Side-chain chemistry at an antibody interface with Vibrio acylphosphatase

The site considered here, on an acylphosphatase from Vibrio, posed a problem of mixed chemistry. Its helices placed aromatic and aliphatic side chains close to lysine and arginine, while the flanking loops offered a carboxylate, a hydroxyl and exposed backbone. A binder had to cover the nonpolar surface without stranding the polar groups, which are costly to remove from water unless they find new partners.

Target sequence: MNSIRSKFVVFGKVQGVGFRYHTRSFAVKLRIRGYAKNLIDGSVEVLTIASKENTSQIRDWLNIGPERAVVESVVLLEEKELIEESSVEGLELFTIL

Starting antibody Fv: VH: QVQLQQSGPELVKPGVSVKISCKASGYTFTRYDIYWVKQRPGQGLEWIGWIILFLGDTKYNEKFKGKATLTADTSSSTASMQLSSLTSEDSAVYFCARDDFEDNDYWGQGTSVTVSS VL: DIVLTQSPASLAVSLGQRATISCRASESVTFLDYKYLNWYQQKPGQPPKLLIYRASNLASGIPARFSGSGSRTDFTLTINPVEADDVATYYCQQTYKSLFTFGSGTKLEIK

The two are predicted to dock like this:
């Protein structure tokens, strides 16, 4: 099946509280590629490249966050279906920026 | 505060199975994953696998597939590991730990399993 | 699997001196600025205790005489000065891949 590239922005108390690492921990276990990046306005941008099912699962995960976080909203900014079979590189599948 | 309380020591005969429990408290159980570590006497640490509590999914070190089975009961906040077909090589202390990269350090106290003939 | 090789396997150090423990990974555990390498201390009969996370960050409650450095495949734990309470075995751990692995361990003794 095709992968879906999704970009989310997570609002709330989500920087300096372990949110990006909590997100990466989940993503790596499911082999979701992408990144979690702190934005200047205090939100976190999350890009995912994953199956439809794993995209839904990580989206649900983003609404929870670690105990120190307070997630107020998760907004989907863009979504694009990809036809891609390029092999996974030797680099990090999901990274923190 | 976060605690992981493991079940008591086990003295068992070869060929049987044993189940070790790890009861979590002080946090929302499904927000973090639990992983398990084996340590034979005087030896190093071996990662066994984890259970993704949010999904109920497991991932195992290939060395422990067929030996260890990881489960969880979210209603009691308890993760468990069953070790099957025990041999003397399974005699060890087993730890549960919460999967967290930050400056958190949450391990169970360890459960000693002794397999004697 | 990422293999972590520690050296030396054991180390005897005089009180007040510097102890240096090396951890080498079979492949990089670093991406960009993030180093997925932790250090643990373990005393007999106890669970491991986190000392250093992400290669160089001191865990809560750990004295500043512990420090970590390194990147990619080569990492170092330094204890300076060594005190009697530091008698323990030290392990590195990588969390870069979902299959976590630990180093072989380094036993520190006071001579």
């Amino acid at each position: 099946m095709n992968s879906i590239r999704s970009k989310f922005v997570v609002f709330g108390k989500v920087q300096g509280v372990g949110f990006r690492y909590h997100t990466r921990s989940f993503a790596v276990k499911l082999r979701i590629r992408g990144y979690a990046k702190n934005l200047i306005d205090g939100s976190v941008e999350v890009l995912t490249i994953a199956s439809k099912e794993n995209t839904s699962q990580i989206r649900d995960w983003l609404n929870i966050g670690p105990e120190r976080a307070v997630v107020e909203s998760v907004v989907l900014l863009e979504e694009k279906e990809l036809i891609e079979e390029s092999s996974v590189e030797g680099l990090e599948l999901f990274t923190i920026l | 505060q976060v605690q992981l309380q493991q079940s008591g020591p086990e003295l068992v005969k070869p060929g049987v199975s044993v189940k070790i429990s790890c009861k979590a408290s002080g946090y929302t159980f499904t927000r973090y994953d639990i992983y398990w570590v084996k340590q034979r006497p005087g030896q190093g640490l071996e990662w066994i696998g984890w259970i993704i509590l949010f999904l109920g999914d497991t991932k195992y070190n290939e060395k422990f597939k067929g030996k260890a089975t990881l489960t969880a009961d979210t209603s009691s906040s308890t993760a468990s590991m069953q070790l099957s077909s025990l041999t003397s090589e399974d005699s060890a202390v087993y730890f549960c730990a919460r999967d967290d990269f930050e400056d958190n350090d949450y391990w169970g106290q360890g459960t000693s399993v002794t397999v004697s003939s | 699997d990422i293999v972590l090789t520690q050296s030396p396997a054991s180390l005897a150090v005089s009180l007040g001196q510097r102890a240096t423990i090396s951890c080498r990974a079979s492949e990089s555990v670093t991406f960009l600025d993030y180093k997925y390498l932790n250090w643990y201390q373990q005393k007999p009969g106890q669970p491991p205790k986190l000392l250093i996370y992400r290669a160089s960050n001191l865990a809560s409650g750990i004295p500043a005489r512990f420090s970590g450095s390194g990147s990619r495949t080569d990492f170092t734990l330094t204890i300076n000065p060594v005190e009697a309470d530091d008698v323990a075995t030290y392990y590195c751990q990588q969390t870069y891949k979902s299959l976590f692995t630990f180093g072989s361990g380094t036993k520190l003794e006071i001579k």

All structures and binding outcomes below came from computational prediction, and none was measured experimentally. Binder residues are marked HC (heavy chain) or LC (light chain), and unmarked residues belong to the target. Numbering runs sequentially along each chain and follows no antibody scheme. Each trial was made on, and compared with, the best design up to that point, called the template.

Trial 1. HC R31T + I52F scored far below the template. HC Arg31, in CDR-H1, had packed against Ile64 and Glu67 and made a backbone hydrogen bond to His22, while HC Ile52, in CDR-H2, had rested on Phe26 and Lys29. The variant could not be placed reliably, so its contacts were unknown. Threonine may have been too short or phenylalanine too bulky, but the effects could not be separated.

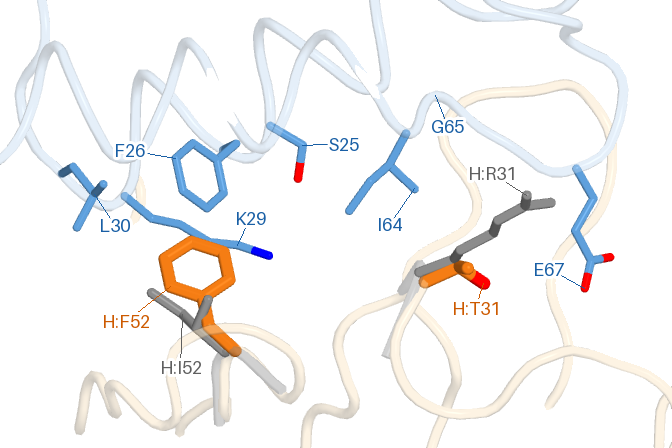
HC R31T + I52F laid onto the template's pose near Phe26, Lys29, Ile64 and Glu67, with old side chains gray, new ones orange and target residues blue. Throughout, dashed lines are the polar contacts of just the one model drawn; a bond that most other predictions lack is treated as absent in the text.

Trial 2. With HC F54Y + LC Y34K, computed binding stayed about level, and the template was retained. HC Phe54 had lain against Phe26, Asp60, Trp61 and Ile64, of which tyrosine kept Trp61 and Ile64. In CDR-L1, lysine preserved the packing of LC Tyr34 on Ile96 but lost its contact with Tyr21 and its hydrogen bond to Arg20. A new hydrogen bond from LC Tyr36 to Thr95 may have offset these losses.

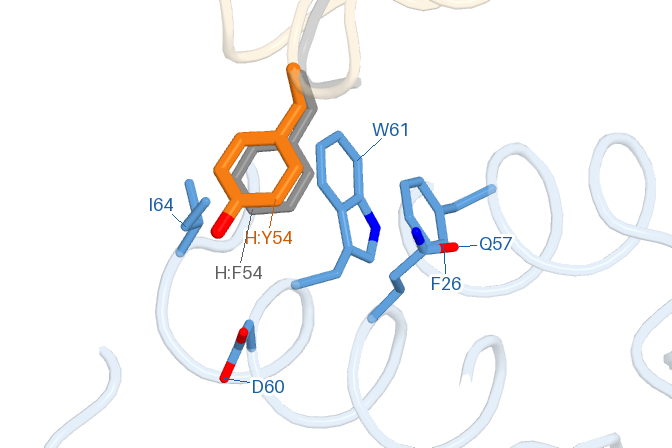
HC F54Y beside Phe26, Asp60, Trp61 and Ile64.

Trial 3. HC Y32R was predicted to weaken binding greatly. The ring of HC Tyr32 had packed on Glu67, and although arginine could in principle pair with that carboxylate, no dependable pose emerged. The flat, fairly rigid ring probably mattered more here than an opposite charge.

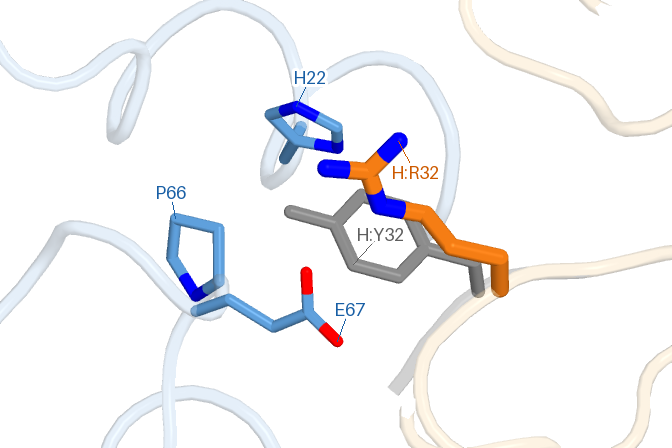
HC Y32R beside His22, Pro66 and Glu67.

Trial 4. HC F54Y alone ranked far lower than the template. With no trustworthy model of the complex, one could only infer that the added hydroxyl fitted poorly in the largely nonpolar patch around Phe26, Trp61 and Ile64. Any such penalty depended on context, since the same change had been tolerated alongside LC Y34K, for reasons the contacts did not settle.

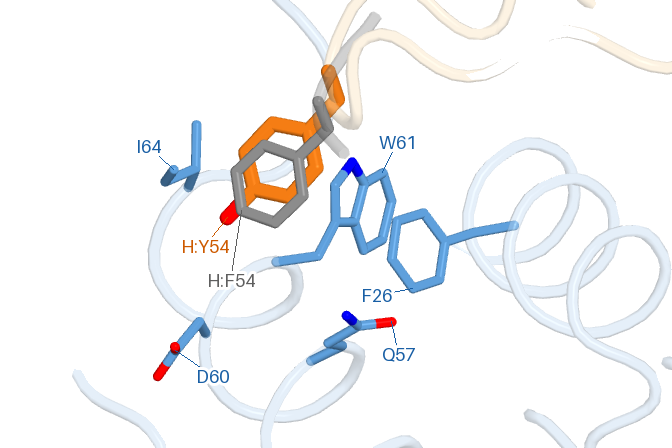
HC F54Y with Phe26, Gln57, Asp60, Trp61 and Ile64.

Trial 5. Computed binding went down steeply with LC Y36F. LC Tyr36, in CDR-L1, had both packed on Arg24 and hydrogen-bonded to it. Phenylalanine lacks only the hydroxyl, yet the binder's position became uncertain. A ring held against the charged guanidinium group may have needed that polar partner to repay the cost of displacing water.

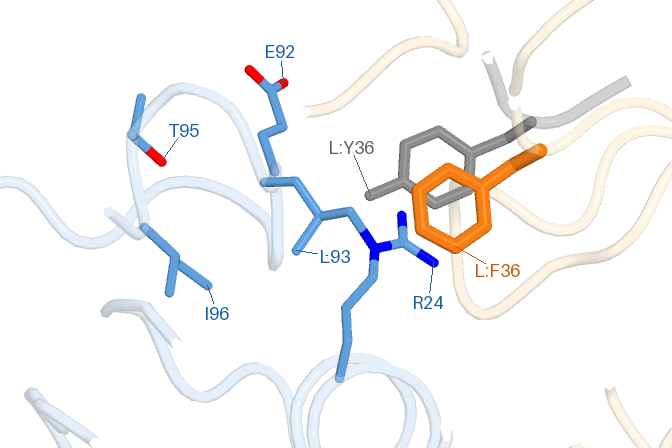
LC Y36F near Arg24, Leu93, Thr95 and Ile96.

Trial 6. LC Y36D + S98T scored well below the template, a large loss. The changes replaced the tyrosine on Arg24 and the CDR-L3 serine that had touched Val28, and left no reliable pose. Aspartate complements arginine in charge but may have been too short to reach it. The extra methyl group of threonine could also have been responsible.

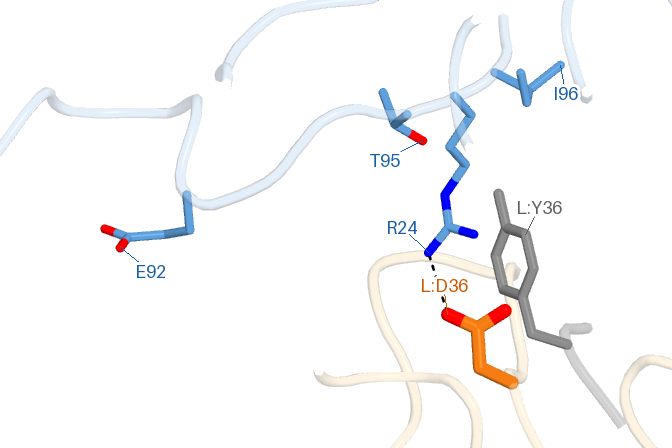
LC Y36D near Arg24, Glu92, Thr95 and Ile96.

Trial 7. HC F54I ranked far lower, and the complex was not modelled with confidence. Isoleucine is hydrophobic, but it branches near the backbone and has no flat face to lay against Phe26 and Trp61. The patch thus appeared to select for shape as well as nonpolar character.

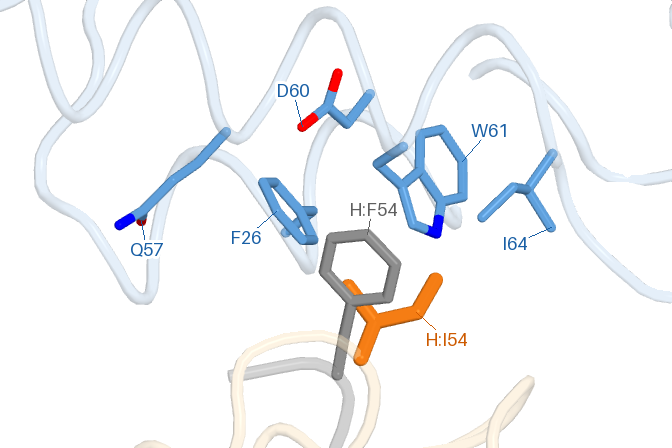
HC F54I beside Phe26, Trp61 and Ile64.

Trial 8. HC Y27K + HC R31V + LC Y96F was predicted to weaken binding severely. HC Tyr27 had only grazed Glu67, HC Arg31 had packed on Ile64 and Glu67, and LC Tyr96 had bonded to Arg24 through its backbone, which phenylalanine could in principle still do. No credible pose remained. Shortening HC Arg31 was a feature shared with trial 1, although neither trial isolated it.

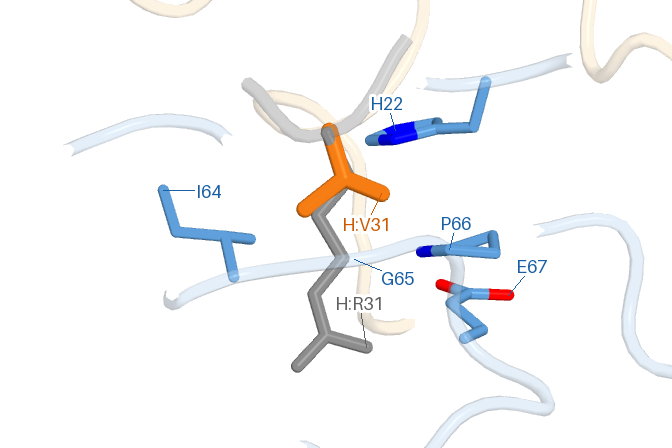
HC R31V laid onto the template's pose near His22, Ile64, Gly65 and Glu67.

Trial 9. HC F101G + E102M scored above the template and replaced it. In CDR-H3, HC Phe101 had packed on Tyr21 and Ser25, and HC Glu102 on Gly18. Glycine made only glancing contact with Tyr21, His22 and Ser25, while methionine took over the packing on Tyr21. The backbone hydrogen bond to His22 passed from HC Arg31 to HC Asp100. A more pliable loop carrying an uncharged, flexible side chain may have settled better against the helix, but the credit belonged to the pair.

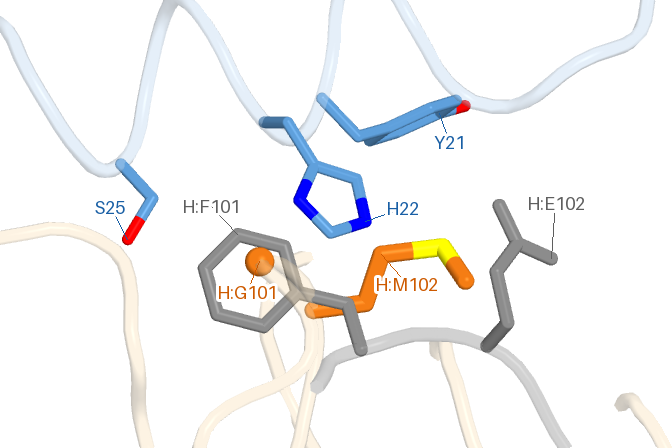
HC F101G + E102M near Tyr21, His22 and Ser25, with the old binder laid onto the new pose.

Trial 10. HC F54E sent computed binding sharply down, and no convincing pose was found. It put a carboxylate where a ring had covered Phe26, Trp61 and Ile64, close to the acidic Asp60. Lost packing, burial of a charge and repulsion were all plausible costs.

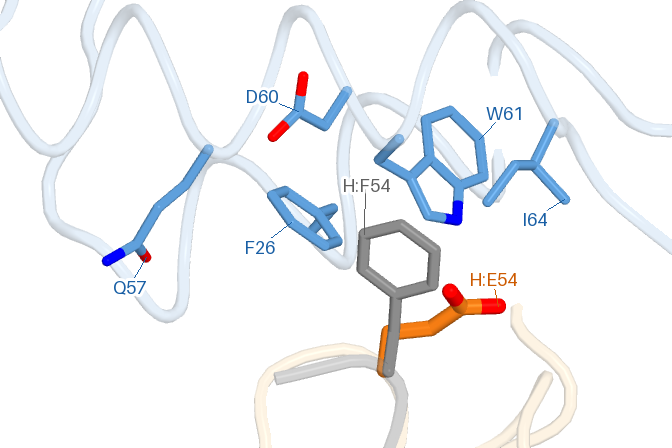
HC F54E among Phe26, Asp60, Trp61 and Ile64.

Trial 11. LC F31Q ranked far higher and became the template. LC Phe31, in CDR-L1, had simply packed on Thr95. Glutamine kept that contact and added hydrogen bonds to Thr95 and to the backbone of Leu93, while HC Ile52 gained packing on Leu30. The gain was attributable to this single change, most likely because an amide, which both donates and accepts hydrogen bonds, could satisfy polar groups on this target loop that a phenyl ring could only cover.

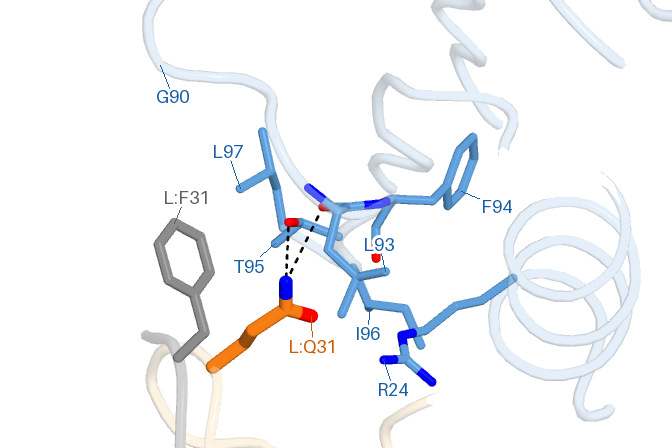
LC F31Q beside Leu93, Phe94, Thr95 and Ile96.

Trial 12. HC D99I + LC Y34F scored below the template. HC Asp99, in CDR-H3, had formed a salt bridge with Lys29 and a hydrogen bond to Ser25, whereas isoleucine made no lasting contact. LC Phe34 stayed on Ile96 but gave up Arg20 and Tyr21. HC Ile52 also left Phe26 and Leu30, and a hydrogen bond to Tyr21 passed from LC Arg54 to LC Thr95. Since similar losses at LC position 34 had been tolerated in trial 2, the missing aspartate was the likelier cause.

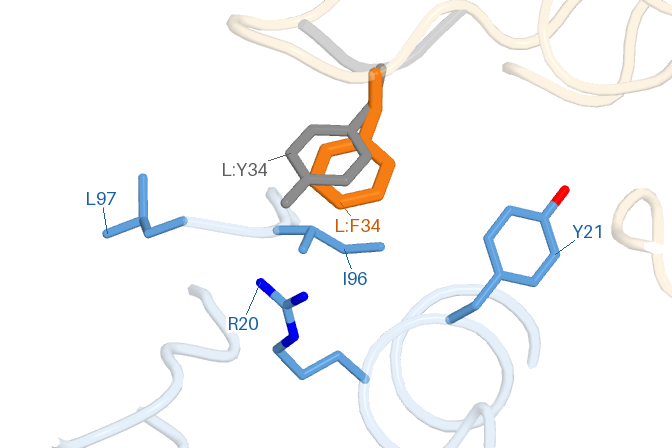
LC Y34F near Arg20, Tyr21 and Ile96.

Trial 13. HC D100R + LC A59E + LC L99E was predicted to strengthen binding, and all three changes were carried forward. HC Asp100 had by then only brushed His22, whereas arginine made a backbone hydrogen bond to it. HC Asp33 and HC Tyr35 gained packing on Lys29, and HC Tyr32 lost a hydrogen bond to the Glu67 backbone. The LC positions lacked steady target contact both before and after. The benefit may have been indirect, through loop conformation or charge distribution, and could not be assigned to one change.

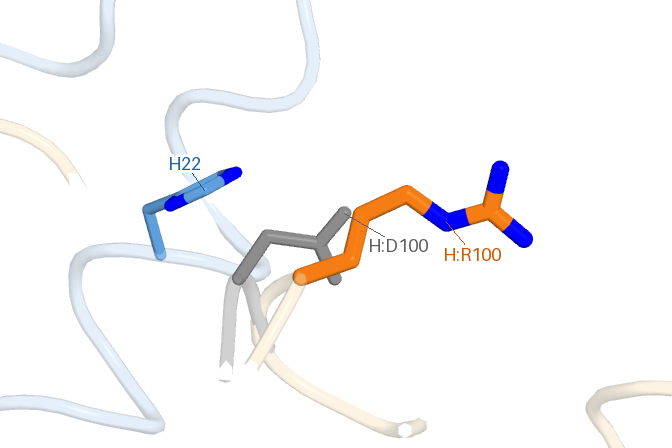
HC D100R beside His22.

Trial 14. Computed binding fell a long way with HC I52L + D99H, and the pose became unreliable. HC Ile52 had packed on Phe26, Lys29 and Leu30, where the different branching of leucine may have fitted poorly. Histidine, mostly neutral, would not be expected to reproduce the salt bridge from HC Asp99 to Lys29. The result agreed with trial 12, though again two changes were confounded.

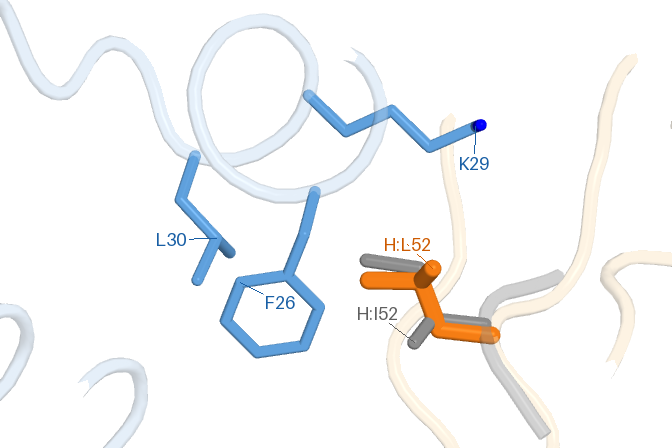
HC I52L laid onto the template's pose near Phe26, Lys29 and Leu30.

Trial 15. HC N104L + LC Y34N + LC F100Y ranked about even with the template and was not adopted. LC Asn34 exchanged the tyrosine's packing and its bond to Arg20 for hydrogen bonds to Tyr21 and the Ile96 backbone, and LC Tyr36 gained packing on Tyr21. LC Tyr100 came into faint contact with Ser25 and Lys29, while HC position 104 remained without steady contact. One set of interactions had apparently replaced another of similar worth.

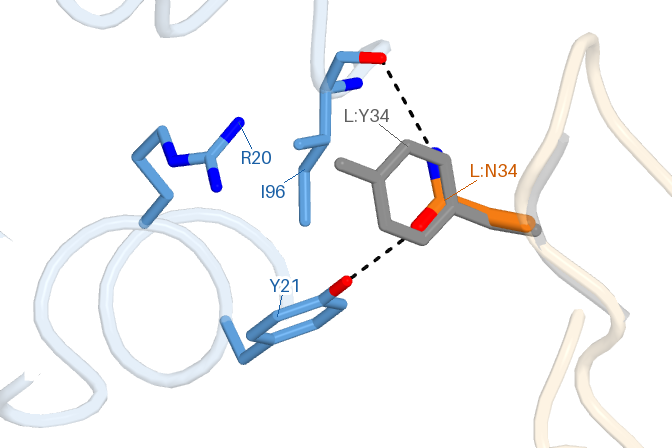
LC Y34N near Arg20, Tyr21 and Ile96.

Trial 16. HC D57G + LC Y36R + LC R54Q scored far below the template. HC Gly57 lost the aspartate's marginal contact with Leu30, and LC Gln54, in CDR-L2, packed on Tyr21 as arginine had. LC Arg36 still lay against Arg24 but replaced a hydrogen bond with a close approach of positive charges. That repulsion was the most evident explanation, although it was not tested alone.

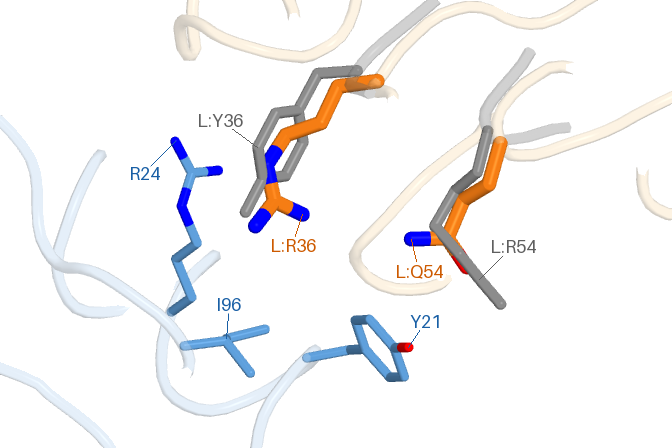
LC Y36R + R54Q near Tyr21, Arg24 and Ile96.

Trial 17. HC D57L + LC Y36G left computed binding essentially unchanged, and the template stood. HC Leu57, like the aspartate, scarcely reached Leu30, and LC Gly36 lost contact with Arg24. Elsewhere, HC Met102 gained packing on Val28, LC Leu32 gained packing on Leu97, and LC Gln31 made a backbone hydrogen bond to Thr95. HC Ile52 lost Leu30, and LC Tyr34 lost its bond to Arg20. The tyrosine at LC position 36 was therefore dispensable in this setting, perhaps because glycine allowed rearrangement without setting an ill-matched group against Arg24.

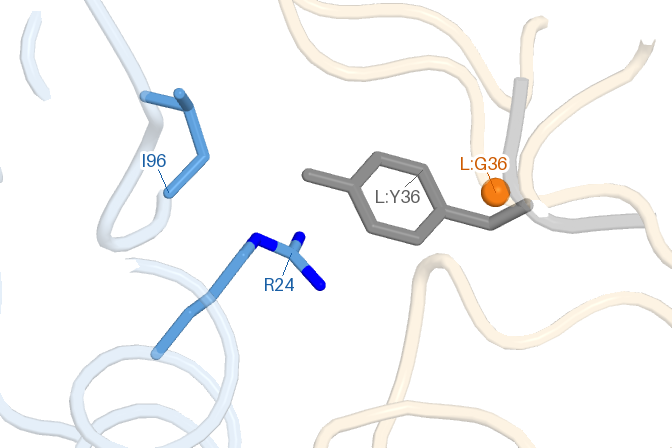
LC Y36G near Arg24 and Ile96.

The best design was that of trial 13, which ranked far above the start and had a confidently predicted interface. It carried HC D100R + F101G + E102M and LC F31Q + A59E + L99E.

Final sequence: VH: QVQLQQSGPELVKPGVSVKISCKASGYTFTRYDIYWVKQRPGQGLEWIGWIILFLGDTKYNEKFKGKATLTADTSSSTASMQLSSLTSEDSAVYFCARDRGMDNDYWGQGTSVTVSS VL: DIVLTQSPASLAVSLGQRATISCRASESVTQLDYKYLNWYQQKPGQPPKLLIYRASNLESGIPARFSGSGSRTDFTLTINPVEADDVATYYCQQTYKSEFTFGSGTKLEIK

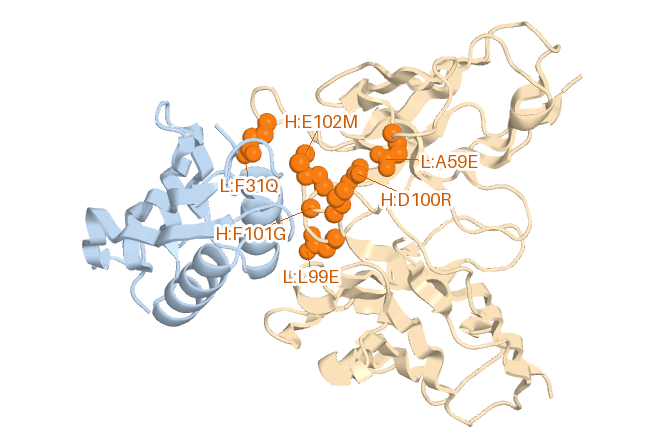
The whole final complex, with the target pale blue, the binder pale orange and the side chains that differ from the start as orange spheres.

Taken together, the predictions favored phenylalanine at HC position 54 on the patch formed by Phe26, Trp61 and Ile64, with HC Ile52 and HC Leu55 packed alongside. They favored carboxylates from HC Asp33 and HC Asp99 at Lys29, and HC Tyr32 and probably HC Arg31 against Glu67. The clearest single gain came from an amide at LC position 31, bonding to Leu93 and Thr95. CDR-H3 did better with glycine and methionine at positions 101 and 102, and with its backbone bonded to His22. Arg24 was well served by LC Tyr36, although glycine was tolerated in one combination, and LC position 34 accepted other polar side chains in combination. The predictions argued against branched aliphatic or acidic residues at HC position 54, and against tyrosine there as a lone change. They also disfavored arginine at HC position 32, a bare phenyl ring or, less certainly, a charged residue at LC position 36, and combinations that removed HC Asp99 from Lys29.